The binder, an antibody Fv, covers a patch of bacterial L-rhamnose mutarotase made of a long loop, the end of the helix before it, and neighbouring strands and turns. Everything here rests on computed structures, so the outcomes are predictions too, and nothing has been measured.

Target: MKQAFVMQLKPGCEAQYRQRHDEIWPDLVVLLKDYGIADYHIYLQPQTLQLFAHCSVPDNFDGAALKQEAVMQRWWHSMSPLMATLPGSHEPLSIPLQPMFCLE

Starting design: VH: EVQLVESGGGLVRPGRSLRLSCTVSGFTFSDYLMSWVRQAPGKGLEWISFIQSKAYGETKEYAASVKGRFTISRDDSKNIAYLQMNSLKTEDTAVYYCTRYEFILGGSELYTIEEVWGQGTTVTVSS VL: DIQMTQSPSSLSASVGDRVTITCRTSQDIYTWLAWYQQKPGKAPKLLIFDASILNTGVPSRFSGSGSGTVFTLTISSLQPEDFAAYYCQQSYSSTLTFGQGTRLEIK

Modelled complex:
Amino acid sequence: MKQAFVMQLKPGCEAQYRQRHDEIWPDLVVLLKDYGIADYHIYLQPQTLQLFAHCSVPDNFDGAALKQEAVMQRWWHSMSPLMATLPGSHEPLSIPLQPMFCLE
Amino acid sequence: EVQLVESGGGLVRPGRSLRLSCTVSGFTFSDYLMSWVRQAPGKGLEWISFIQSKAYGETKEYAASVKGRFTISRDDSKNIAYLQMNSLKTEDTAVYYCTRYEFILGGSELYTIEEVWGQGTTVTVSS
Amino acid sequence: DIQMTQSPSSLSASVGDRVTITCRTSQDIYTWLAWYQQKPGKAPKLLIFDASILNTGVPSRFSGSGSGTVFTLTISSLQPEDFAAYYCQQSYSSTLTFGQGTRLEIK
Repeated sequence: MKQAFVMQLKPGCEAQYRQRHDEIWPDLVVLLKDYGIADYHIYLQPQTLQLFAHCSVPDNFDGAALKQEAVMQRWWHSMSPLMATLPGSHEPLSIPLQPMFCLE
Repeated sequence: EVQLVESGGGLVRPGRSLRLSCTVSGFTFSDYLMSWVRQAPGKGLEWISFIQSKAYGETKEYAASVKGRFTISRDDSKNIAYLQMNSLKTEDTAVYYCTRYEFILGGSELYTIEEVWGQGTTVTVSS
Repeated sequence: DIQMTQSPSSLSASVGDRVTITCRTSQDIYTWLAWYQQKPGKAPKLLIFDASILNTGVPSRFSGSGSGTVFTLTISSLQPEDFAAYYCQQSYSSTLTFGQGTRLEIK
């Protein structure tokens, strides 16, 4: 099952955002793979600083449980100074994208 | 256009309860964070509470001055936020504003915040 | 709660002046700082979010700067409609505290 969403990077944070992902925590990688997340890609639009992401998740994917994992929470807290969040939240603000076309 | 209308203010004796409503009108697709902010006569702004959208688990937070006495809630089917105020004190006397926070992507700027405030409703707590 | 201290608490200035208001925080809030303007009898209006990003429709004479624990709001050339109260607010913690406010009055 495909998921896609858009997030917002703060001005001046492009290089640090890239570096943090180049240095992604091994525990976070294990966690994401344990939840079945695959083909996870993030793209930057450099004029708007929007981050477009997509991934594959299993049919039984429990996103609510993933959000409560301590490693996920710590990662989001560490990344939140670089990205837009809602007030009082450290989870990146993300807007789900609707699928419009799939070429098989 | 999004509009917020507070109601339910009034004069009340200490120790009593009051329920404020914030009705949101207009058309919008977005996450909503709803908040209450108050301003005592001649004083500054004091944040009271927020409630996150369902997408963010409807998490609720309260200022220390009201925690345990006030309860925020929302009814998304009616576009109403509520503030239940119990055990009211004279220091709760203020104009109470509700606000709606919306993050907007893809505008002519990089991104924007649309924050809408109501006109306020007055709560007076006196014996 | 994160304490937010504004300075000055009030000031008098003339049309055309450059005005700077400072907000100091009791702990590092990175850039999670907003500035609000409030005119008498009106609800507050968001001017700046994320320390330095100007909100839609806000005149370019307003600017914000700072990170960490010290933040400034600057009005480069004061206009008659700018005489108001100004508040900083942090959104780093789950309790969204305001500064005590700064009253900007006509000289």

Numbering runs sequentially along each chain, not by an antibody scheme. Binder residues are marked heavy or light, and all others belong to the target.

## Mutant 1

We begin with heavy Phe50Leu, Tyr101Phe and Gly106Ser. Heavy Tyr101 lies against Leu86 and Pro87, while heavy Phe50 grazes Pro87 and heavy Gly106 grazes Gln50. As for this trio, the binder ends up binding far worse in the prediction. No reliable pose emerges, so the contacts cannot say why.

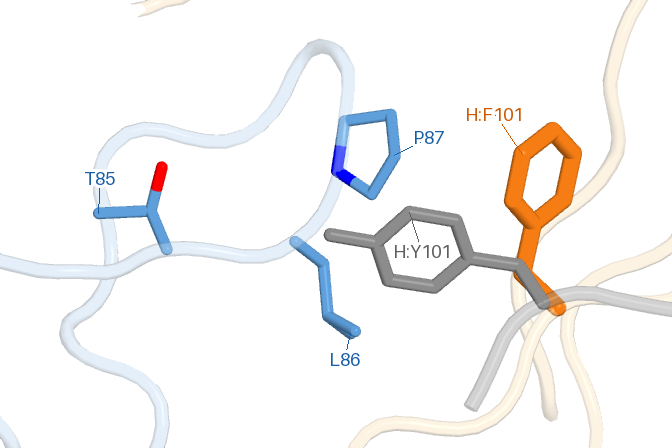
Heavy Tyr101Phe beside Thr85, Leu86 and Pro87, with the old side chain gray, the new one orange and target residues blue. In every panel, a dashed line is a polar contact in that particular model; the description keeps to bonds found in a majority of the models.

## Mutant 2

Heavy Tyr56Phe and Tyr101Ser alter two rings touching Leu86, and light Ser93Thr changes a faint contact with Gly88. Were the binder to take these on, the predicted result would be a large loss of binding. The placement is again uncertain, though serine would plausibly leave Leu86 and Pro87 less covered.

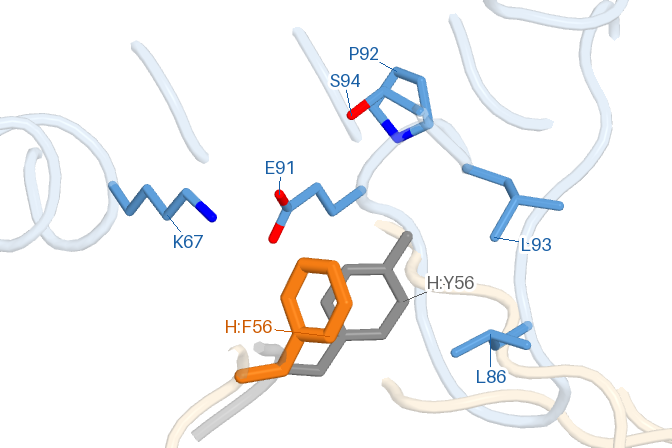
Heavy Tyr56Phe, laid onto the earlier design's pose, near Leu86 and Glu91 to Ser94.

## Mutant 3

Light Thr31Asp replaces a hydrogen-bond partner of Lys10, and light Trp32Arg a ring resting on Ser80 and His90. Compared with the running best, still the starting design, the pair produces tighter predicted binding and is carried forward.

Light Asp31 forms a salt bridge with Lys10. Light Arg32 hydrogen-bonds to Thr85 and the backbone of Ser80 and Met83. Arginine suits the exposed carbonyls at a helix end, and the aspartate may offset its closeness to the positive Lys10, but the two contributions cannot be separated.

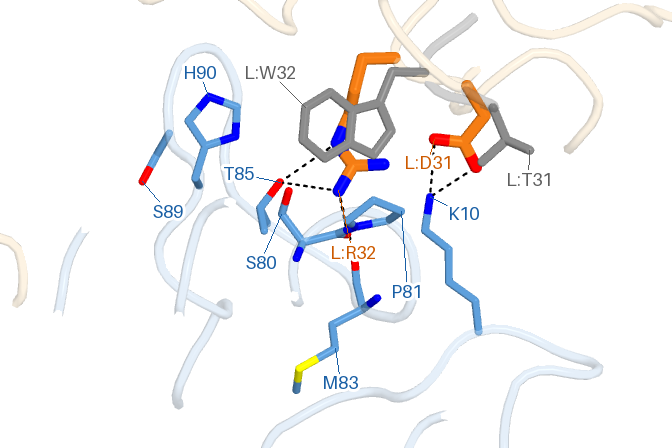
Light Trp32Arg and Thr31Asp with Lys10, Ser80, Met83 and Thr85.

## Mutant 4

Heavy Tyr56Phe and light Tyr92Phe each remove a hydroxyl. The heavy tyrosine touches Leu86 and Glu91 and hydrogen-bonds to the Ser94 backbone; the light one bonds to His77 and leans on His90. Honestly, the modelled mutant looks like a step backward. Both rings stay in contact, but both hydrogen bonds vanish and heavy Tyr101 leaves Leu86. Which loss matters is unclear.

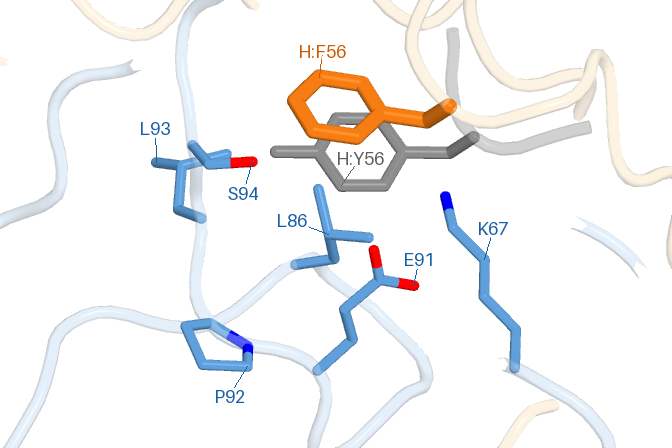
Heavy Tyr56Phe among Leu86, Glu91, Leu93 and Ser94.

## Mutant 5

Heavy Leu33Phe and Gln52Phe put rings where the old residues only brush Pro87 and, for the glutamine, Leu86 and Ser89. Heavy Tyr111Thr shortens a neighbour of Gln8. The combination greatly weakens predicted binding to the target.

The new rings do meet the loop, and the threonine hydrogen-bonds to Gln8. However, heavy Tyr101 loses Leu86 and light Arg32 trades the Ser80 backbone for other partners, so the added bulk may disturb the fit.

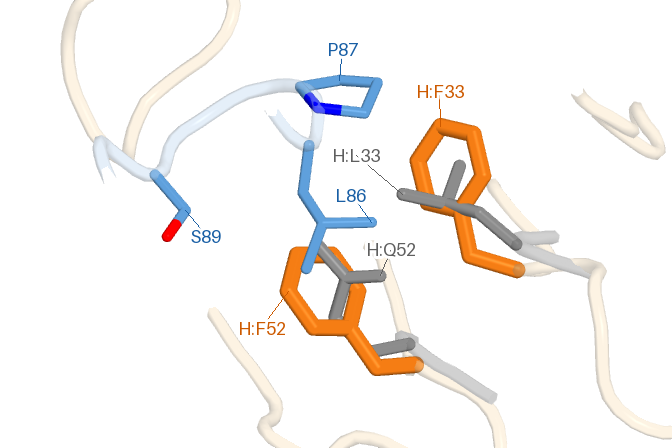
Heavy Gln52Phe and Leu33Phe beside Leu86, Pro87 and Ser89.

## Mutant 6

Heavy Tyr101Ser returns at Leu86 and Pro87, joined by heavy Gly106Leu near Gln50 and light Ser91Lys, whose serine touches Pro87 and bonds backbone to backbone with Gly88. Under this variant, interaction with the target is expected to be disfavoured. The lysine preserves the serine's contacts, but neither new heavy residue holds the target steadily. Losing the tyrosine's cover is a likely cost.

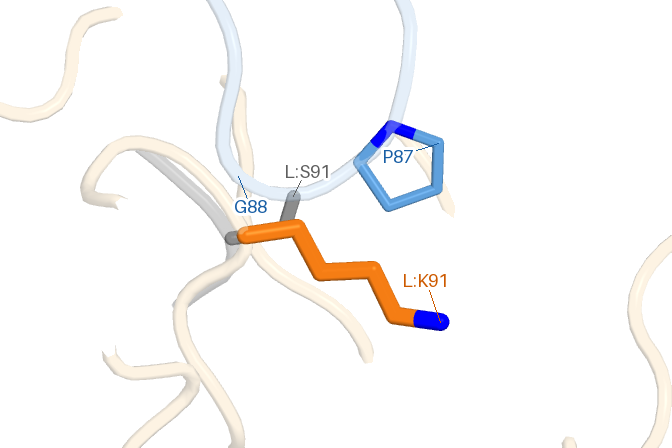
Light Ser91Lys next to Pro87 and Gly88.

## Mutant 7

Heavy Leu105Ser changes the residue lying across Val6, Gln8 and Ile95, heavy Tyr111Pro another contact with Gln8, and light Asp31Glu the bridge to Lys10. As for these three, the binder ends up with much worse computed binding. There is no trustworthy pose, but serine seems poorly suited to that largely hydrophobic patch, and proline could bend CDR-H3.

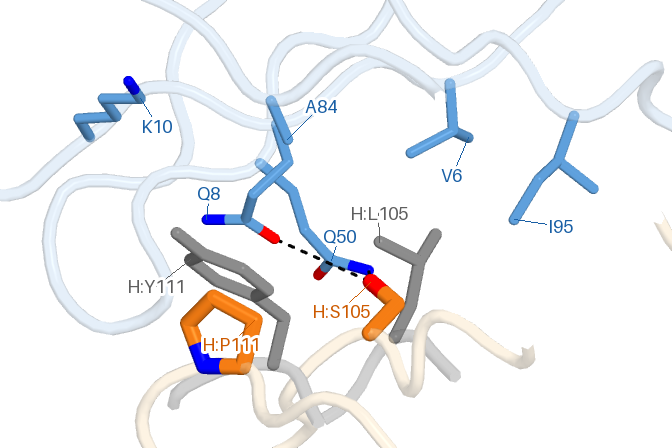
Heavy Leu105Ser and Tyr111Pro near Val6, Gln8, Lys10 and Ile95.

## Mutant 8

Light Arg32Gln replaces the partner of Ser80, Met83 and Thr85, and light Tyr92Ser the partner of His77 and His90. Were the binder to adopt both, we would expect a severe loss of binding. Glutamine keeps only the Thr85 bond, serine hardly reaches Gly88 and His90, and light Asp50 loses its salt bridge to Lys10. Both side chains are probably too short.

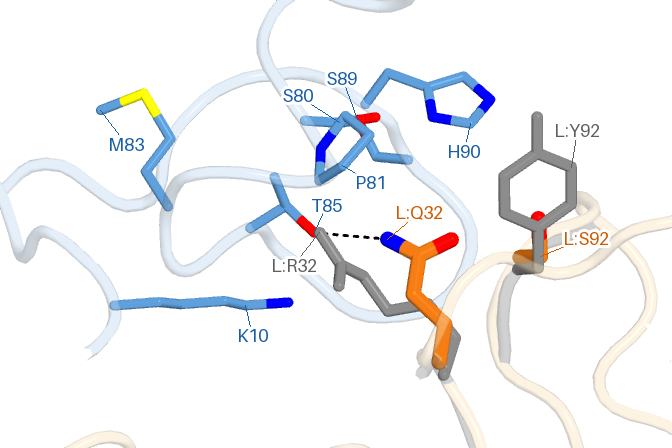
Light Arg32Gln and Tyr92Ser around Ser80, Met83, Thr85 and His90.

## Mutant 9

Heavy Leu105Val trims the contact with Val6, Gln8 and Ile95, light Asp31Arg reverses the charge facing Lys10, and light Ser93Met enlarges a residue skimming Gly88. Against the running best, they produce far looser predicted binding. The model settles on no pose, although repulsion from Lys10 and valine's shorter reach are both plausible causes.

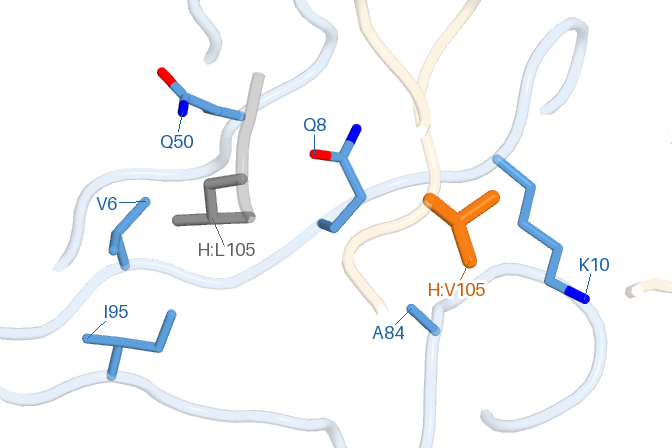
Heavy Leu105Val, laid onto the earlier design's pose, near Val6, Gln8 and Ile95.

## Mutant 10

Next come heavy Gln52Met, at the fringe of Leu86, Pro87 and Ser89; heavy Leu110Tyr, on Pro11; and light Tyr92Trp, at His77 and His90. The modelled mutant looks like an improvement and becomes the running best.

The methionine meets Ser89, and the tyrosine spans Pro11, Thr48 and Leu49. The tryptophan gives up the His77 hydrogen bond but covers Pro81 and His90, with a backbone hydrogen bond to the latter. Broader packing probably helps, though the credit belongs to the set.

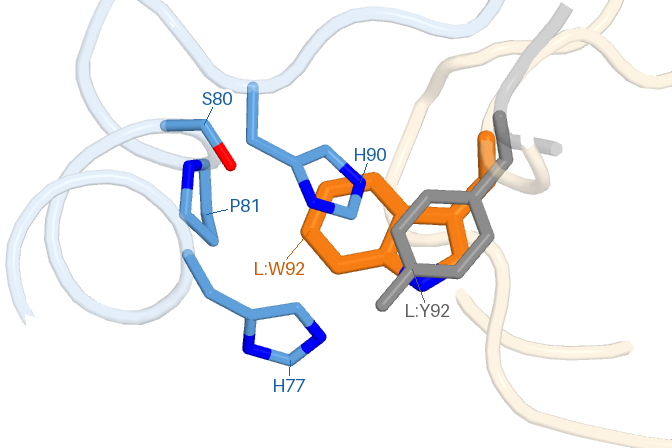
Light Tyr92Trp with His77, Ser80, Pro81 and His90.

## Mutant 11

Heavy Met52Leu alters the contact with Ser89, heavy Tyr110Asn the ring over Pro11, Thr48 and Leu49, and light Tyr30Glu the ring on Pro81. Together they sharply weaken predicted binding. The leucine meets Leu86 instead, the asparagine retains only Pro11, and the glutamate just skims Ser80 and Pro81. Smaller polar groups seem poor substitutes for rings against these prolines.

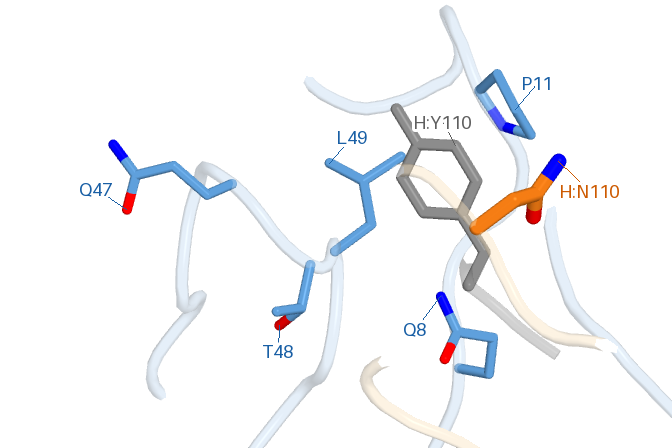
Heavy Tyr110Asn beside Pro11, Thr48 and Leu49.

## Mutant 12

Heavy Tyr56Leu removes a ring touching Leu86, Glu91 and Leu93 and bonded to the Ser94 backbone. Light Arg32Gln again changes the partner of Ser80, Met83 and Thr85. Under this variant, the interaction is predicted to be strongly disfavoured. Leucine keeps only Leu86, and glutamine makes only glancing contact with Lys10 and Thr85. The arginine's hydrogen bonds, lost here entirely, are a recurring suspect.

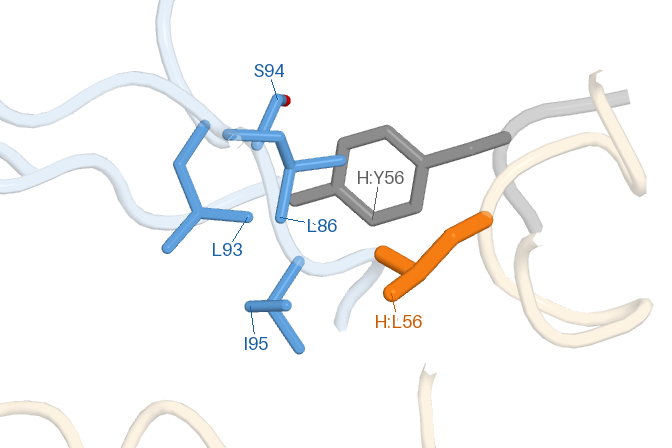
Heavy Tyr56Leu near Leu86, Leu93 and Ser94, with the old binder laid onto the new pose.

## Mutant 13

Heavy Tyr101Val shrinks the ring on Leu86 and Pro87, while heavy Phe103Trp enlarges the one on Thr85, Leu86 and Leu93. As for this exchange, the binder ends up binding worse in the model. The valine has no lasting contact, and heavy Tyr111 loses a hydrogen bond to Lys10. The tryptophan reaches Leu86, Pro87 and Leu93, but apparently does not compensate.

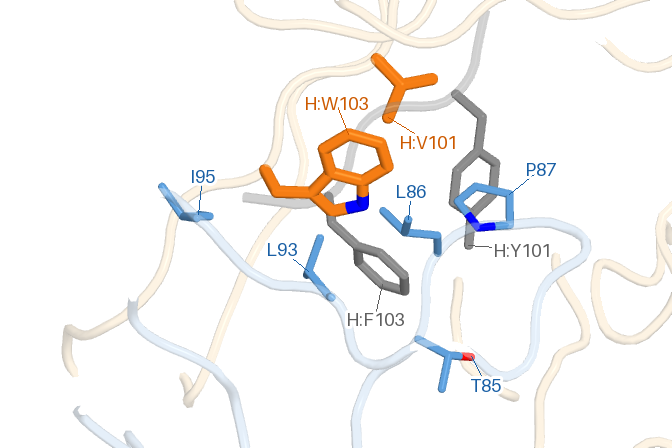
Heavy Phe103Trp and Tyr101Val around Leu86, Pro87 and Leu93.

## Mutant 14

Heavy Tyr56Thr replaces the ring at Leu86, Glu91, Leu93 and Ser94. It comes with light Asn55Ala, which changes a residue with no steady target contact, and light Ser93Ala, at the edge of Gly88. Were the binder to take on all three, the predicted result would be an improvement in binding, so they are kept.

The threonine touches only Leu86, much as leucine did, and neither alanine adds anything visible. The contacts do not explain this gain.

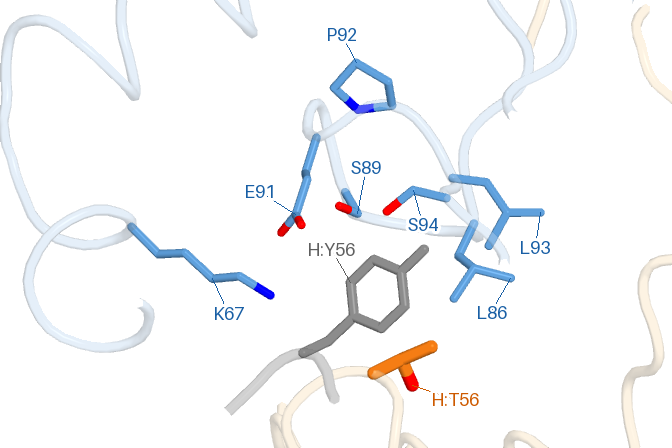
Heavy Tyr56Thr near Leu86, Glu91, Leu93 and Ser94.

## Mutant 15

Light Asp50Phe replaces a salt-bridge partner of Lys10, and light Leu96Ile reshapes a slight contact with Pro87 and Gly88. Beside the running best, the pair gives much looser computed binding. Phenylalanine finds Ala84 and isoleucine Pro87, but Lys10 loses both that bridge and its bond to heavy Tyr111. The new packing probably cannot repay those polar losses.

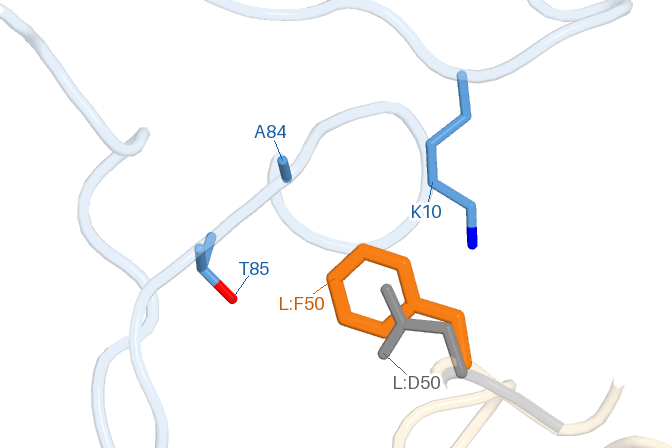
Light Asp50Phe with Lys10, Ala84 and Thr85.

## Mutant 16

Heavy Met52Asn changes a residue now against Leu86, heavy Leu105His the contact with Val6, Gln8 and Ile95, and light Arg32Asn the partner of Ser80, Met83 and Thr85. Honestly, this mutant looks like a long step backward in the prediction. No dependable pose results. Polar groups facing hydrophobic surface, and asparagine's short reach, could each contribute.

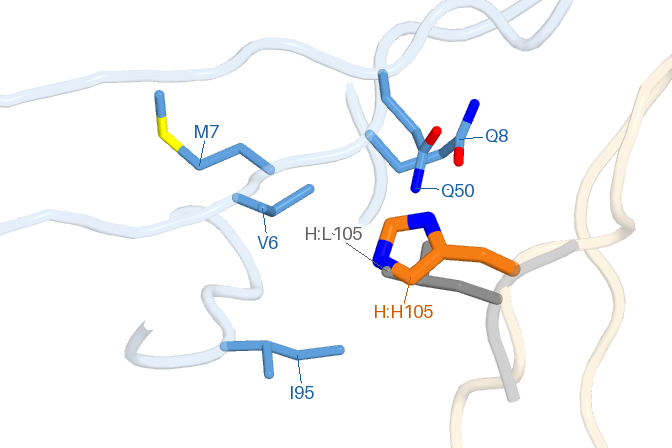
Heavy Leu105His near Val6, Gln8 and Ile95.

## The resulting design

The overall best is mutant 14, which carries heavy Gln52Met, Tyr56Thr and Leu110Tyr with light Thr31Asp, Trp32Arg, Asn55Ala, Tyr92Trp and Ser93Ala. It is predicted to bind far better than the start, with a confidently modelled interface.

Final design: VH: EVQLVESGGGLVRPGRSLRLSCTVSGFTFSDYLMSWVRQAPGKGLEWISFIMSKATGETKEYAASVKGRFTISRDDSKNIAYLQMNSLKTEDTAVYYCTRYEFILGGSEYYTIEEVWGQGTTVTVSS VL: DIQMTQSPSSLSASVGDRVTITCRTSQDIYDRLAWYQQKPGKAPKLLIFDASILATGVPSRFSGSGSGTVFTLTISSLQPEDFAAYYCQQSWASTLTFGQGTRLEIK

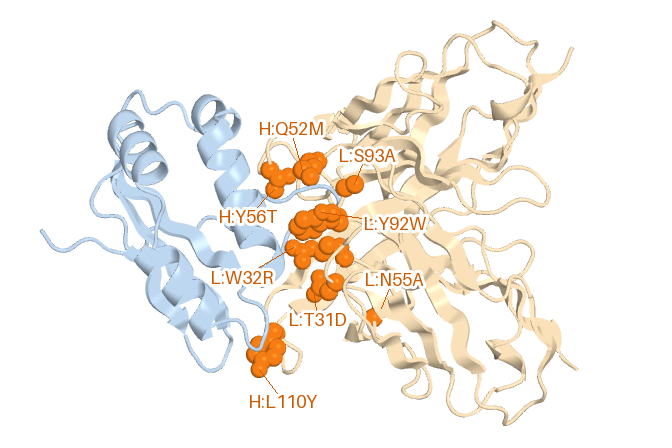
The whole final complex, target pale blue and binder pale orange, with side chains that differ from the start as orange spheres.

## What the target wants

Since mutations always came in groups, preferences at single positions remain inferences. Around Lys10, the predictions favor aspartates at light 31 and 50, with heavy Tyr111 adding a hydrogen bond. At light 32 they favor arginine, long enough to reach Thr85 and the Ser80 and Met83 backbone.

Elsewhere they favor broad, mostly nonpolar cover: heavy Tyr101 on Leu86 and Pro87, heavy Phe103 on Ala84 and Leu93, and heavy Leu105 across Val6, Gln8 and Ile95. Heavy Tyr110 covers Pro11, Thr48 and Leu49, while light Tyr30 and Trp92 share Pro81, the tryptophan also meeting His90. Methionine at heavy 52 and threonine at heavy 56 suffice beside Leu86, and light 91 holds Gly88 through its backbone.

The predictions argue against removing or reversing the negative charges at Lys10, shortening light Arg32, or crowding the loop with rings at heavy 33 and 52. They also discourage replacing heavy Tyr101 or Leu105, where even conservative changes appear only in mutants that fare worse.